# Antibody substitutions against a bacterial YdhG-like protein

The target is a bacterial YdhG-like domain-containing protein.

Target sequence: MESASAQIDAKIKQLADWRGKTFAQVRAIIHAADPEIVEEWKWVKPTNPGTPVFSHAGIVCTGETYKSVVKLTFAKGAALKDPAGLFNSSLDGNVRRAIDIHEDDKIDEGALKDLIRAAVELNLNSKKPRRA

Starting antibody Fv, with each chain numbered sequentially: VH: DVQLQESGPSLVKPSQTLSLTCSVTGDSIKVKYLSWIRKFPGNRLEYMGFVLGGSYTYYNPSLKSRISITRDTSKNQYYLDLNSVTTEDTATYYCANLALDYWGQGTLVTVSA VL: DIVLTQSPATLSVTPGNSVSLSCRASQSVSKDLHWYQQKSHESPRLLIKYASTLESGIPSRFSGSGSGTDFTLSINSVETEDFGMYFCQQSRYLNYTFGGGTKLEIK

All structures and binding effects here are computed, so treat them as reasonable guesses rather than measurements.

## Heavy-chain G53Q and light-chain R92L

Heavy-chain Gly53 grazes the target's Asp9. Light-chain Arg92 forms a salt bridge with target Asp114, hydrogen-bonds to Gly110 and Lys113, and sits near the like-charged Arg117. Would G53Q with R92L be a gain or a loss for binding?

Prediction: A large loss. The mutant has no reliable pose. Leucine cannot form the salt bridge, though crowding from the glutamine could also contribute.

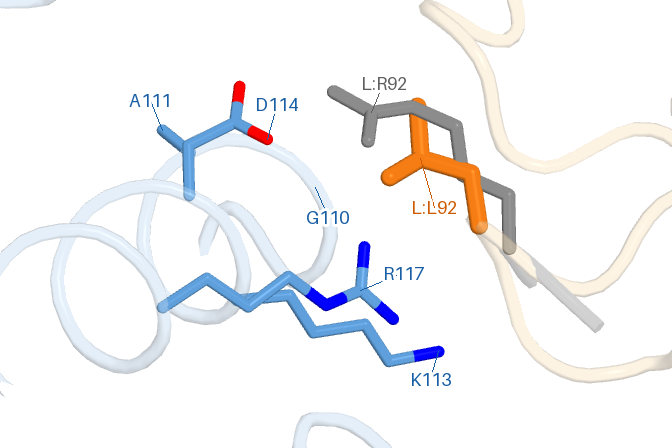
Light-chain R92L near target Gly110 and Asp114, with the old side chain gray, the new one orange and target residues blue. Throughout, dashed lines are the polar contacts of just the one model drawn; only those that persist from model to model count as bonds in the text.

## Heavy-chain L52F and S55V

Heavy-chain Leu52 rests against target Arg27, while Ser55 hardly reaches Asp9. Does this mutant retain, exceed or fall short of the running best's binding?

Prediction: It exceeds it, and becomes the running best. Phe52 keeps the Arg27 contact, and Val55 packs against target Asp9, Ile12 and Lys13. Extra buried nonpolar surface probably helps, but neither substitution is tested alone.

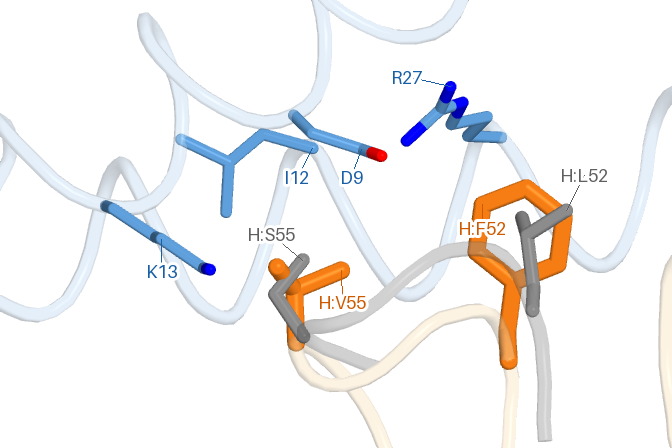
Heavy-chain L52F and S55V with target Asp9, Ile12, Lys13 and Arg27.

## Light-chain D32Q and R92S

Light-chain Asp32 pairs with target Arg117, and light-chain Arg92 with target Asp114. What's the verdict on making both neutral?

Prediction: Unfavourable, with much weaker binding. No dependable pose emerges, plausibly because both salt bridges disappear at once.

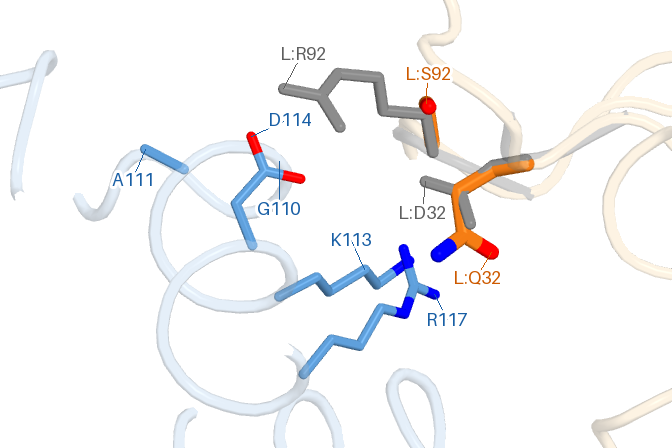
Light-chain D32Q and R92S, overlaid on the running best, near target Asp114 and Arg117.

## Heavy-chain V55N and light-chain Y93F

Heavy-chain Val55 sits against target Asp9, Ile12 and Lys13. Light-chain Tyr93 hydrogen-bonds to target Asp108 and lies against Glu109 and Gly110. Would this pair be a step backward?

Prediction: Yes, binding worsens sharply. Asn55 makes no lasting contact, and Phe93, lacking the hydroxyl, only skims the target. The polar asparagine seems a poor replacement for valine's packing, though either change could be responsible.

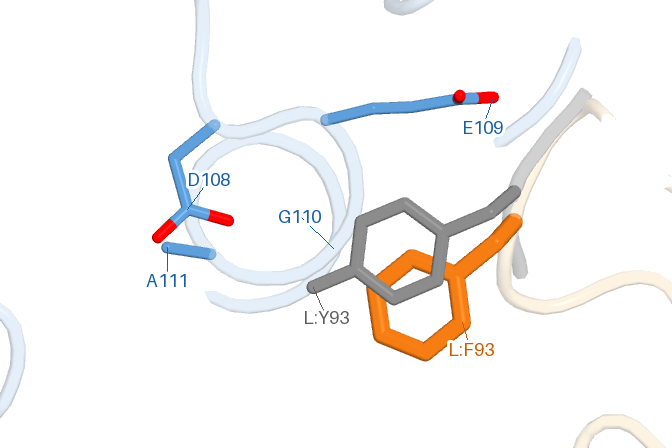
Light-chain Y93F beside target Asp108, Glu109 and Gly110.

## Heavy-chain L98M and light-chain D32Y

Heavy-chain Leu98 touches target Ala32, and light-chain Asp32 bridges to target Arg117. If the binder carried L98M and D32Y, would binding get stronger?

Prediction: No, it would weaken greatly. Met98 still touches Ala32, while Tyr32 hydrogen-bonds to target Gly110, Ala111 and Asp114. The pose shifts, and heavy-chain Val55 loses target Lys13. The new bonds apparently cannot repay the lost salt bridge and the displacement.

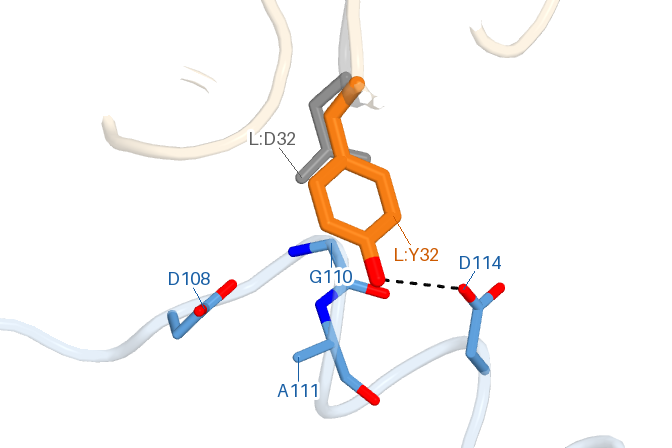
Light-chain D32Y near target Gly110, Ala111 and Asp114, with the two binders superimposed.

## Heavy-chain Y56L and light-chain D32W

Heavy-chain Tyr56 covers target Ala24, Gln25 and Ala28, while light-chain Asp32 pairs with target Arg117. Gain or loss?

Prediction: A large loss. Leu56 reaches only Ala24. Trp32 packs broadly and hydrogen-bonds to target Asp114, but heavy-chain Lys32 and Tyr33 lose their bonds to the target backbone. Bulk looks like a poor trade for charge here.

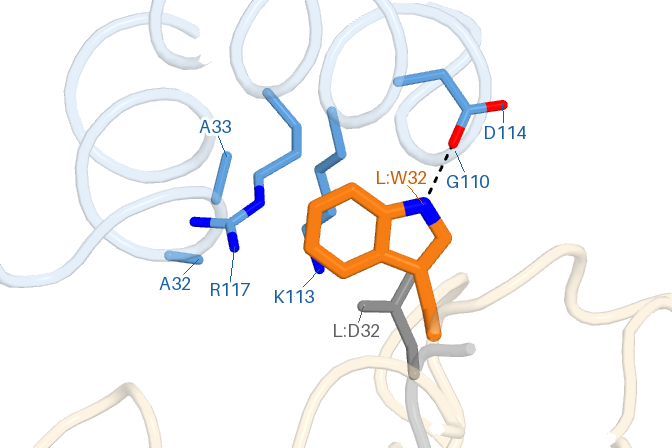
Light-chain D32W among target Ala33, Lys113, Asp114 and Arg117.

## Light-chain Y50K and R92K

Light-chain Tyr50 brushes target Ala32, Ala33, Pro35 and Arg117, and light-chain Arg92 bridges to target Asp114. How do two lysines compare with the running best?

Prediction: Binding falls far short, with no reliable pose. Lys92 keeps the charge, so arginine's forked, hydrogen-bonding tip may matter. Alternatively, Lys50 may repel Arg117.

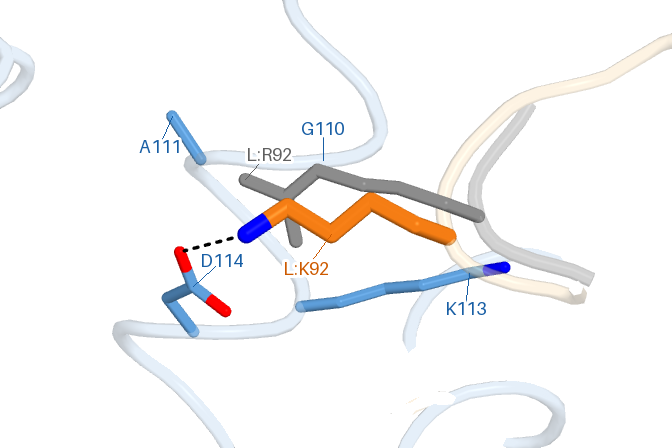
Light-chain R92K near target Gly110, Lys113 and Asp114.

## Heavy-chain Y56T and light-chain D32I

Heavy-chain Tyr56 lies along the target helix from Ala24 to Ala28, and light-chain Asp32 offsets the charge of target Arg117. What's the verdict?

Prediction: Strongly unfavourable for binding. The mutant finds no convincing pose. Isoleucine offers Arg117 no charged partner, and the short threonine probably covers less helix.

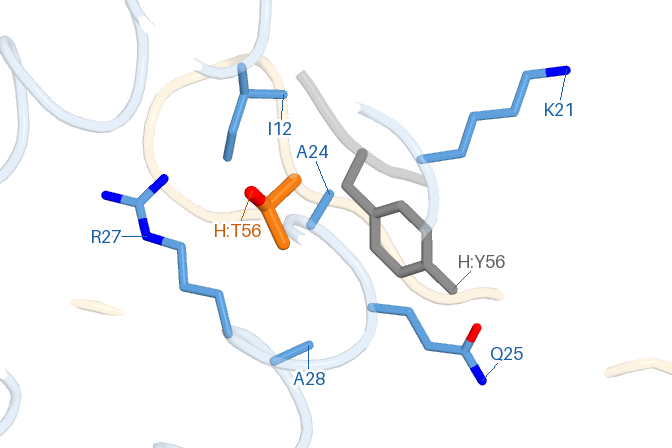
Heavy-chain Y56T facing target Ala24, Gln25 and Ala28.

## Heavy-chain F50Y and Y56N

Heavy-chain Phe50 and Tyr56 both touch target Ala28, with Tyr56 extending to Ala24 and Gln25. Would changing both be a step backward?

Prediction: No, more like standing still, and the running best stays. Tyr50 keeps Ala28, while Asn56 packs against Ala24 and hydrogen-bonds to its backbone, perhaps compensating for the missing ring. This tolerance points suspicion at light-chain Asp32 in the earlier position 56 mutants.

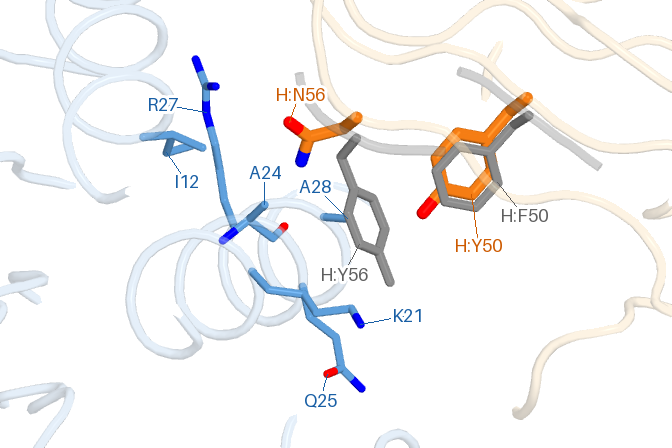
Heavy-chain F50Y and Y56N near target Ala24, Gln25 and Ala28.

## Heavy-chain Y33V and light-chain R92E

Heavy-chain Tyr33 hydrogen-bonds to the backbone of target Arg27 and Ala28 and packs against Ala28 and His31. Light-chain Arg92 pairs with target Asp114. Would these substitutions strengthen binding?

Prediction: No, it would become far weaker, without a trustworthy pose. Glutamate likely repels Asp114, and valine may leave a gap where the ring sat.

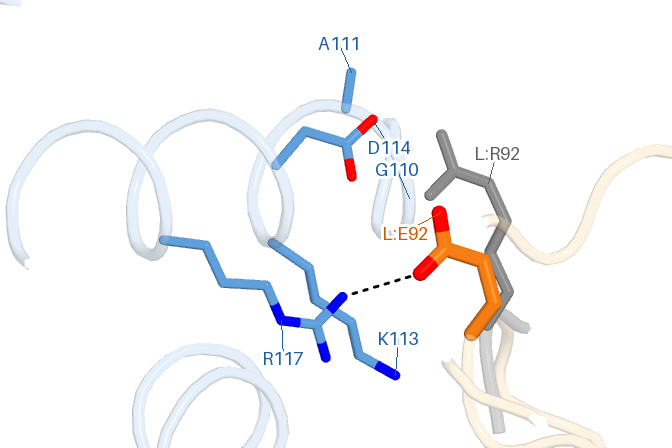
Light-chain R92E near target Lys113, Asp114 and Arg117.

## Heavy-chain F52L and light-chain Y50I

Heavy-chain Phe52 leans on target Arg27, and light-chain Tyr50 lightly touches target Ala32, Ala33, Pro35 and Arg117. Is removing both rings a gain or a loss?

Prediction: A large loss. The restored Leu52 still meets Arg27, Ile50 grazes only Arg117, and heavy-chain Tyr56 loses target Ala28. These modest changes do not explain so big a drop.

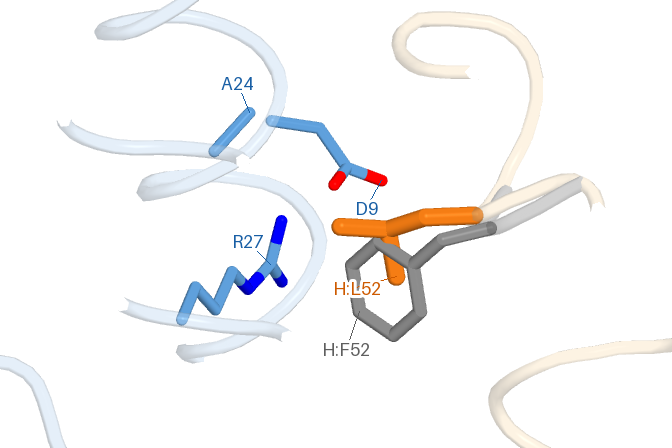
Heavy-chain F52L near target Ala24 and Arg27.

## Light-chain R92Q and Y96F

Light-chain Arg92 holds target Asp114, while light-chain Tyr96 makes glancing contact with target Ala32, Glu109 and Lys113. Does the mutant match the running best?

Prediction: Its binding falls far short. There is no reliable pose. Glutamine can hydrogen-bond but has no charge, which seems a likelier cause than Tyr96's lost hydroxyl.

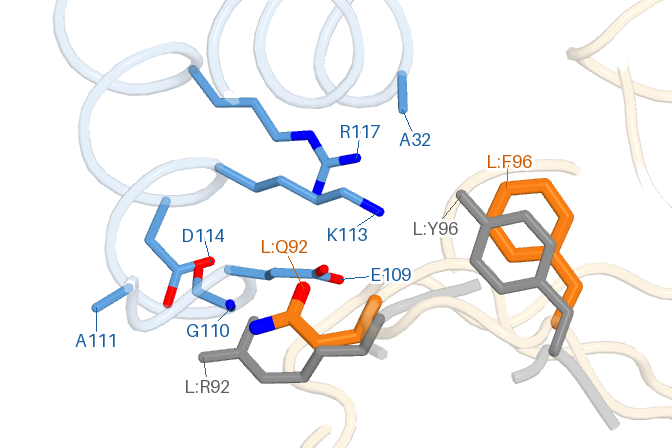
Light-chain R92Q and Y96F near target Glu109, Lys113 and Asp114.

## Heavy-chain Y33W and L98M

Heavy-chain Tyr33 bonds to the backbone of target Arg27 and Ala28 and touches His31, and heavy-chain Leu98 contacts target Ala32. What's the verdict?

Prediction: Favourable. Binding improves, making this the running best. Trp33 gives up those hydrogen bonds and packs against Ala28 and Ala32, while Met98 spans His31, Ala32 and Pro35. Alanines leave a helix face open, so a broad ring and a flexible chain plausibly fill it better. The credit belongs to the pair, since L98M also appeared in a much poorer mutant alongside light-chain D32Y.

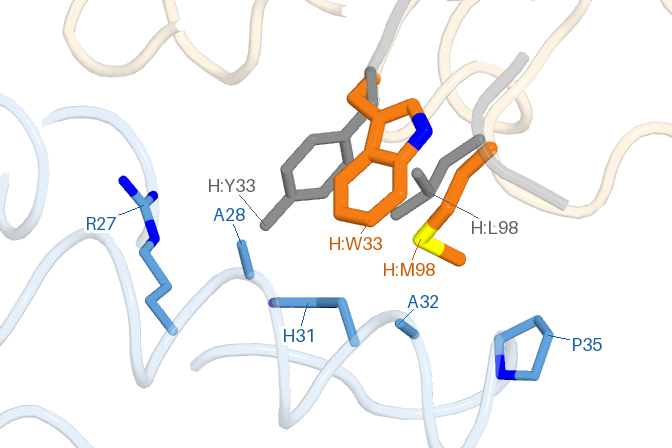
Heavy-chain Y33W and L98M with target Ala28, His31, Ala32 and Pro35.

## Heavy-chain G54L and light-chain Y93R

Heavy-chain Gly54 just reaches target Lys13. Light-chain Tyr93 bonds to target Asp108 and rests on Glu109 and Gly110. Would this pair be a step backward?

Prediction: No, binding holds about level, and neither change is kept. Leu54 takes over target Asp9 from heavy-chain Val55, and Arg93 packs only against Glu109. The acidic surroundings may suit arginine enough to offset its lost contacts.

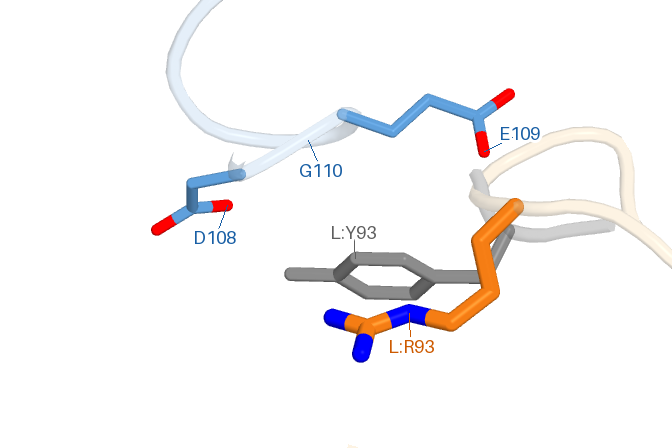
Light-chain Y93R beside target Asp108, Glu109 and Gly110.

## Light-chain R92N and L94Y

Light-chain Arg92 bridges to target Asp114, and the backbone of light-chain Leu94 hydrogen-bonds to target Glu109. Would R92N with L94Y strengthen binding?

Prediction: No, it would weaken drastically, leaving no dependable pose. Short, neutral asparagine cannot reproduce the salt bridge, and the tyrosine's share is unclear.

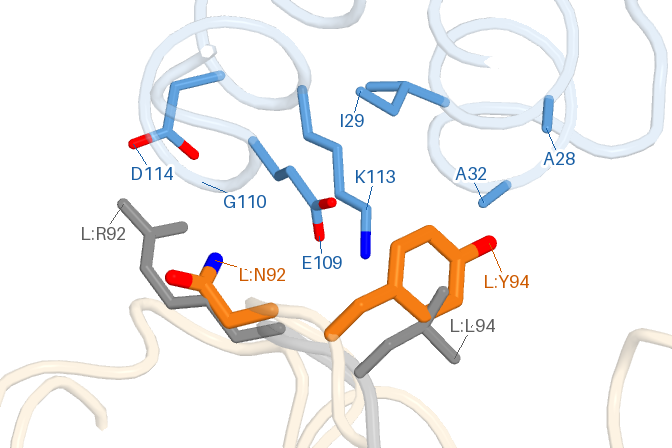
Light-chain R92N and L94Y near target Glu109, Gly110 and Asp114.

## Light-chain D32Y and R92Q

Light-chain Asp32 and Arg92 complement target Arg117 and Asp114, respectively. Would combining these two previously tried substitutions be a gain or a loss?

Prediction: A large loss. No convincing pose appears, consistent with this target helix needing charged partners.

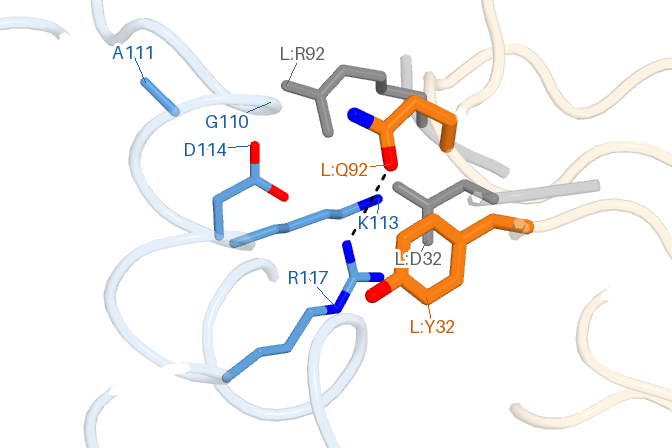
Light-chain D32Y and R92Q near target Asp114 and Arg117.

## Heavy-chain A99T and light-chain Y93R

Heavy-chain Ala99 has no persistent target contact in the running best, while light-chain Tyr93 engages target Asp108, Glu109 and Gly110. Does this mutant retain, exceed or fall short of its binding?

Prediction: It roughly retains it, and the running best stands. Thr99 picks up target Pro35, and Arg93 again touches only Glu109. This second neutral result suggests the bond to Asp108 is replaceable.

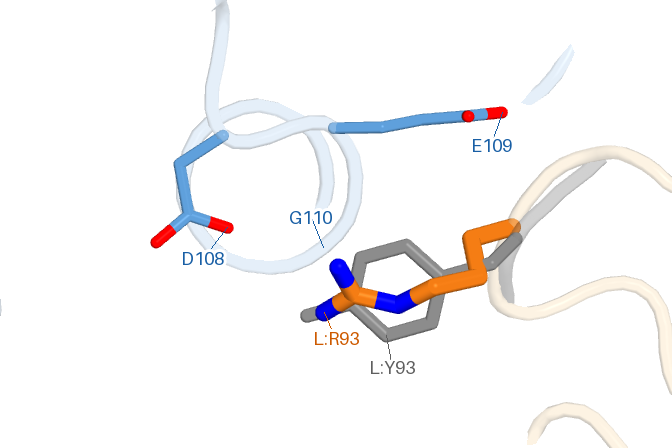
Light-chain Y93R with target Asp108, Glu109 and Gly110.

## What this target wants

The overall best design carries heavy-chain Y33W, L52F, S55V and L98M with the original light chain. Its modelled interface is confident, and it is predicted to bind far better than the start.

Its sequence: VH: DVQLQESGPSLVKPSQTLSLTCSVTGDSIKVKWLSWIRKFPGNRLEYMGFVFGGVYTYYNPSLKSRISITRDTSKNQYYLDLNSVTTEDTATYYCANMALDYWGQGTLVTVSA VL: DIVLTQSPATLSVTPGNSVSLSCRASQSVSKDLHWYQQKSHESPRLLIKYASTLESGIPSRFSGSGSGTDFTLSINSVETEDFGMYFCQQSRYLNYTFGGGTKLEIK

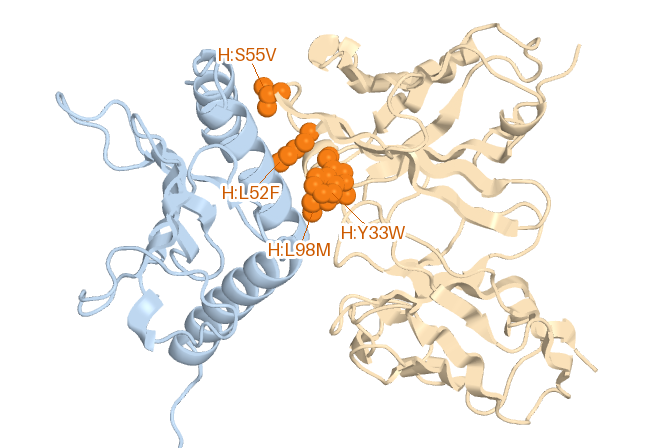
The whole final complex, with the target pale blue, the binder pale orange and substituted side chains as orange spheres.

On the heavy chain, the predictions favor close nonpolar packing. Aromatic Trp33 and Phe52 and flexible Met98 cover the target from Arg27 to Pro35, and Val55 fits against Asp9, Ile12 and Lys13. Tyr56 lies over Ala24, Gln25 and Ala28, though asparagine is tolerated there alongside Tyr50. Heavy-chain Lys32 adds hydrogen bonds to target His31, Pro35 and Ile37.

On the light chain, they favor complementary charges: Asp32 for target Arg117, and Arg92 for target Asp114. Every mutant altering either is predicted to be far worse, even with lysine at 92, although each carries a second substitution. Light-chain Ser91 and Leu94 supply backbone hydrogen bonds, and position 93 accepts tyrosine or arginine.

The predictions argue against trading either salt bridge for bulk or neutral hydrogen bonds. More tentatively, they discourage shrinking heavy-chain 33 or 52, making heavy-chain 55 polar, or replacing light-chain Tyr50.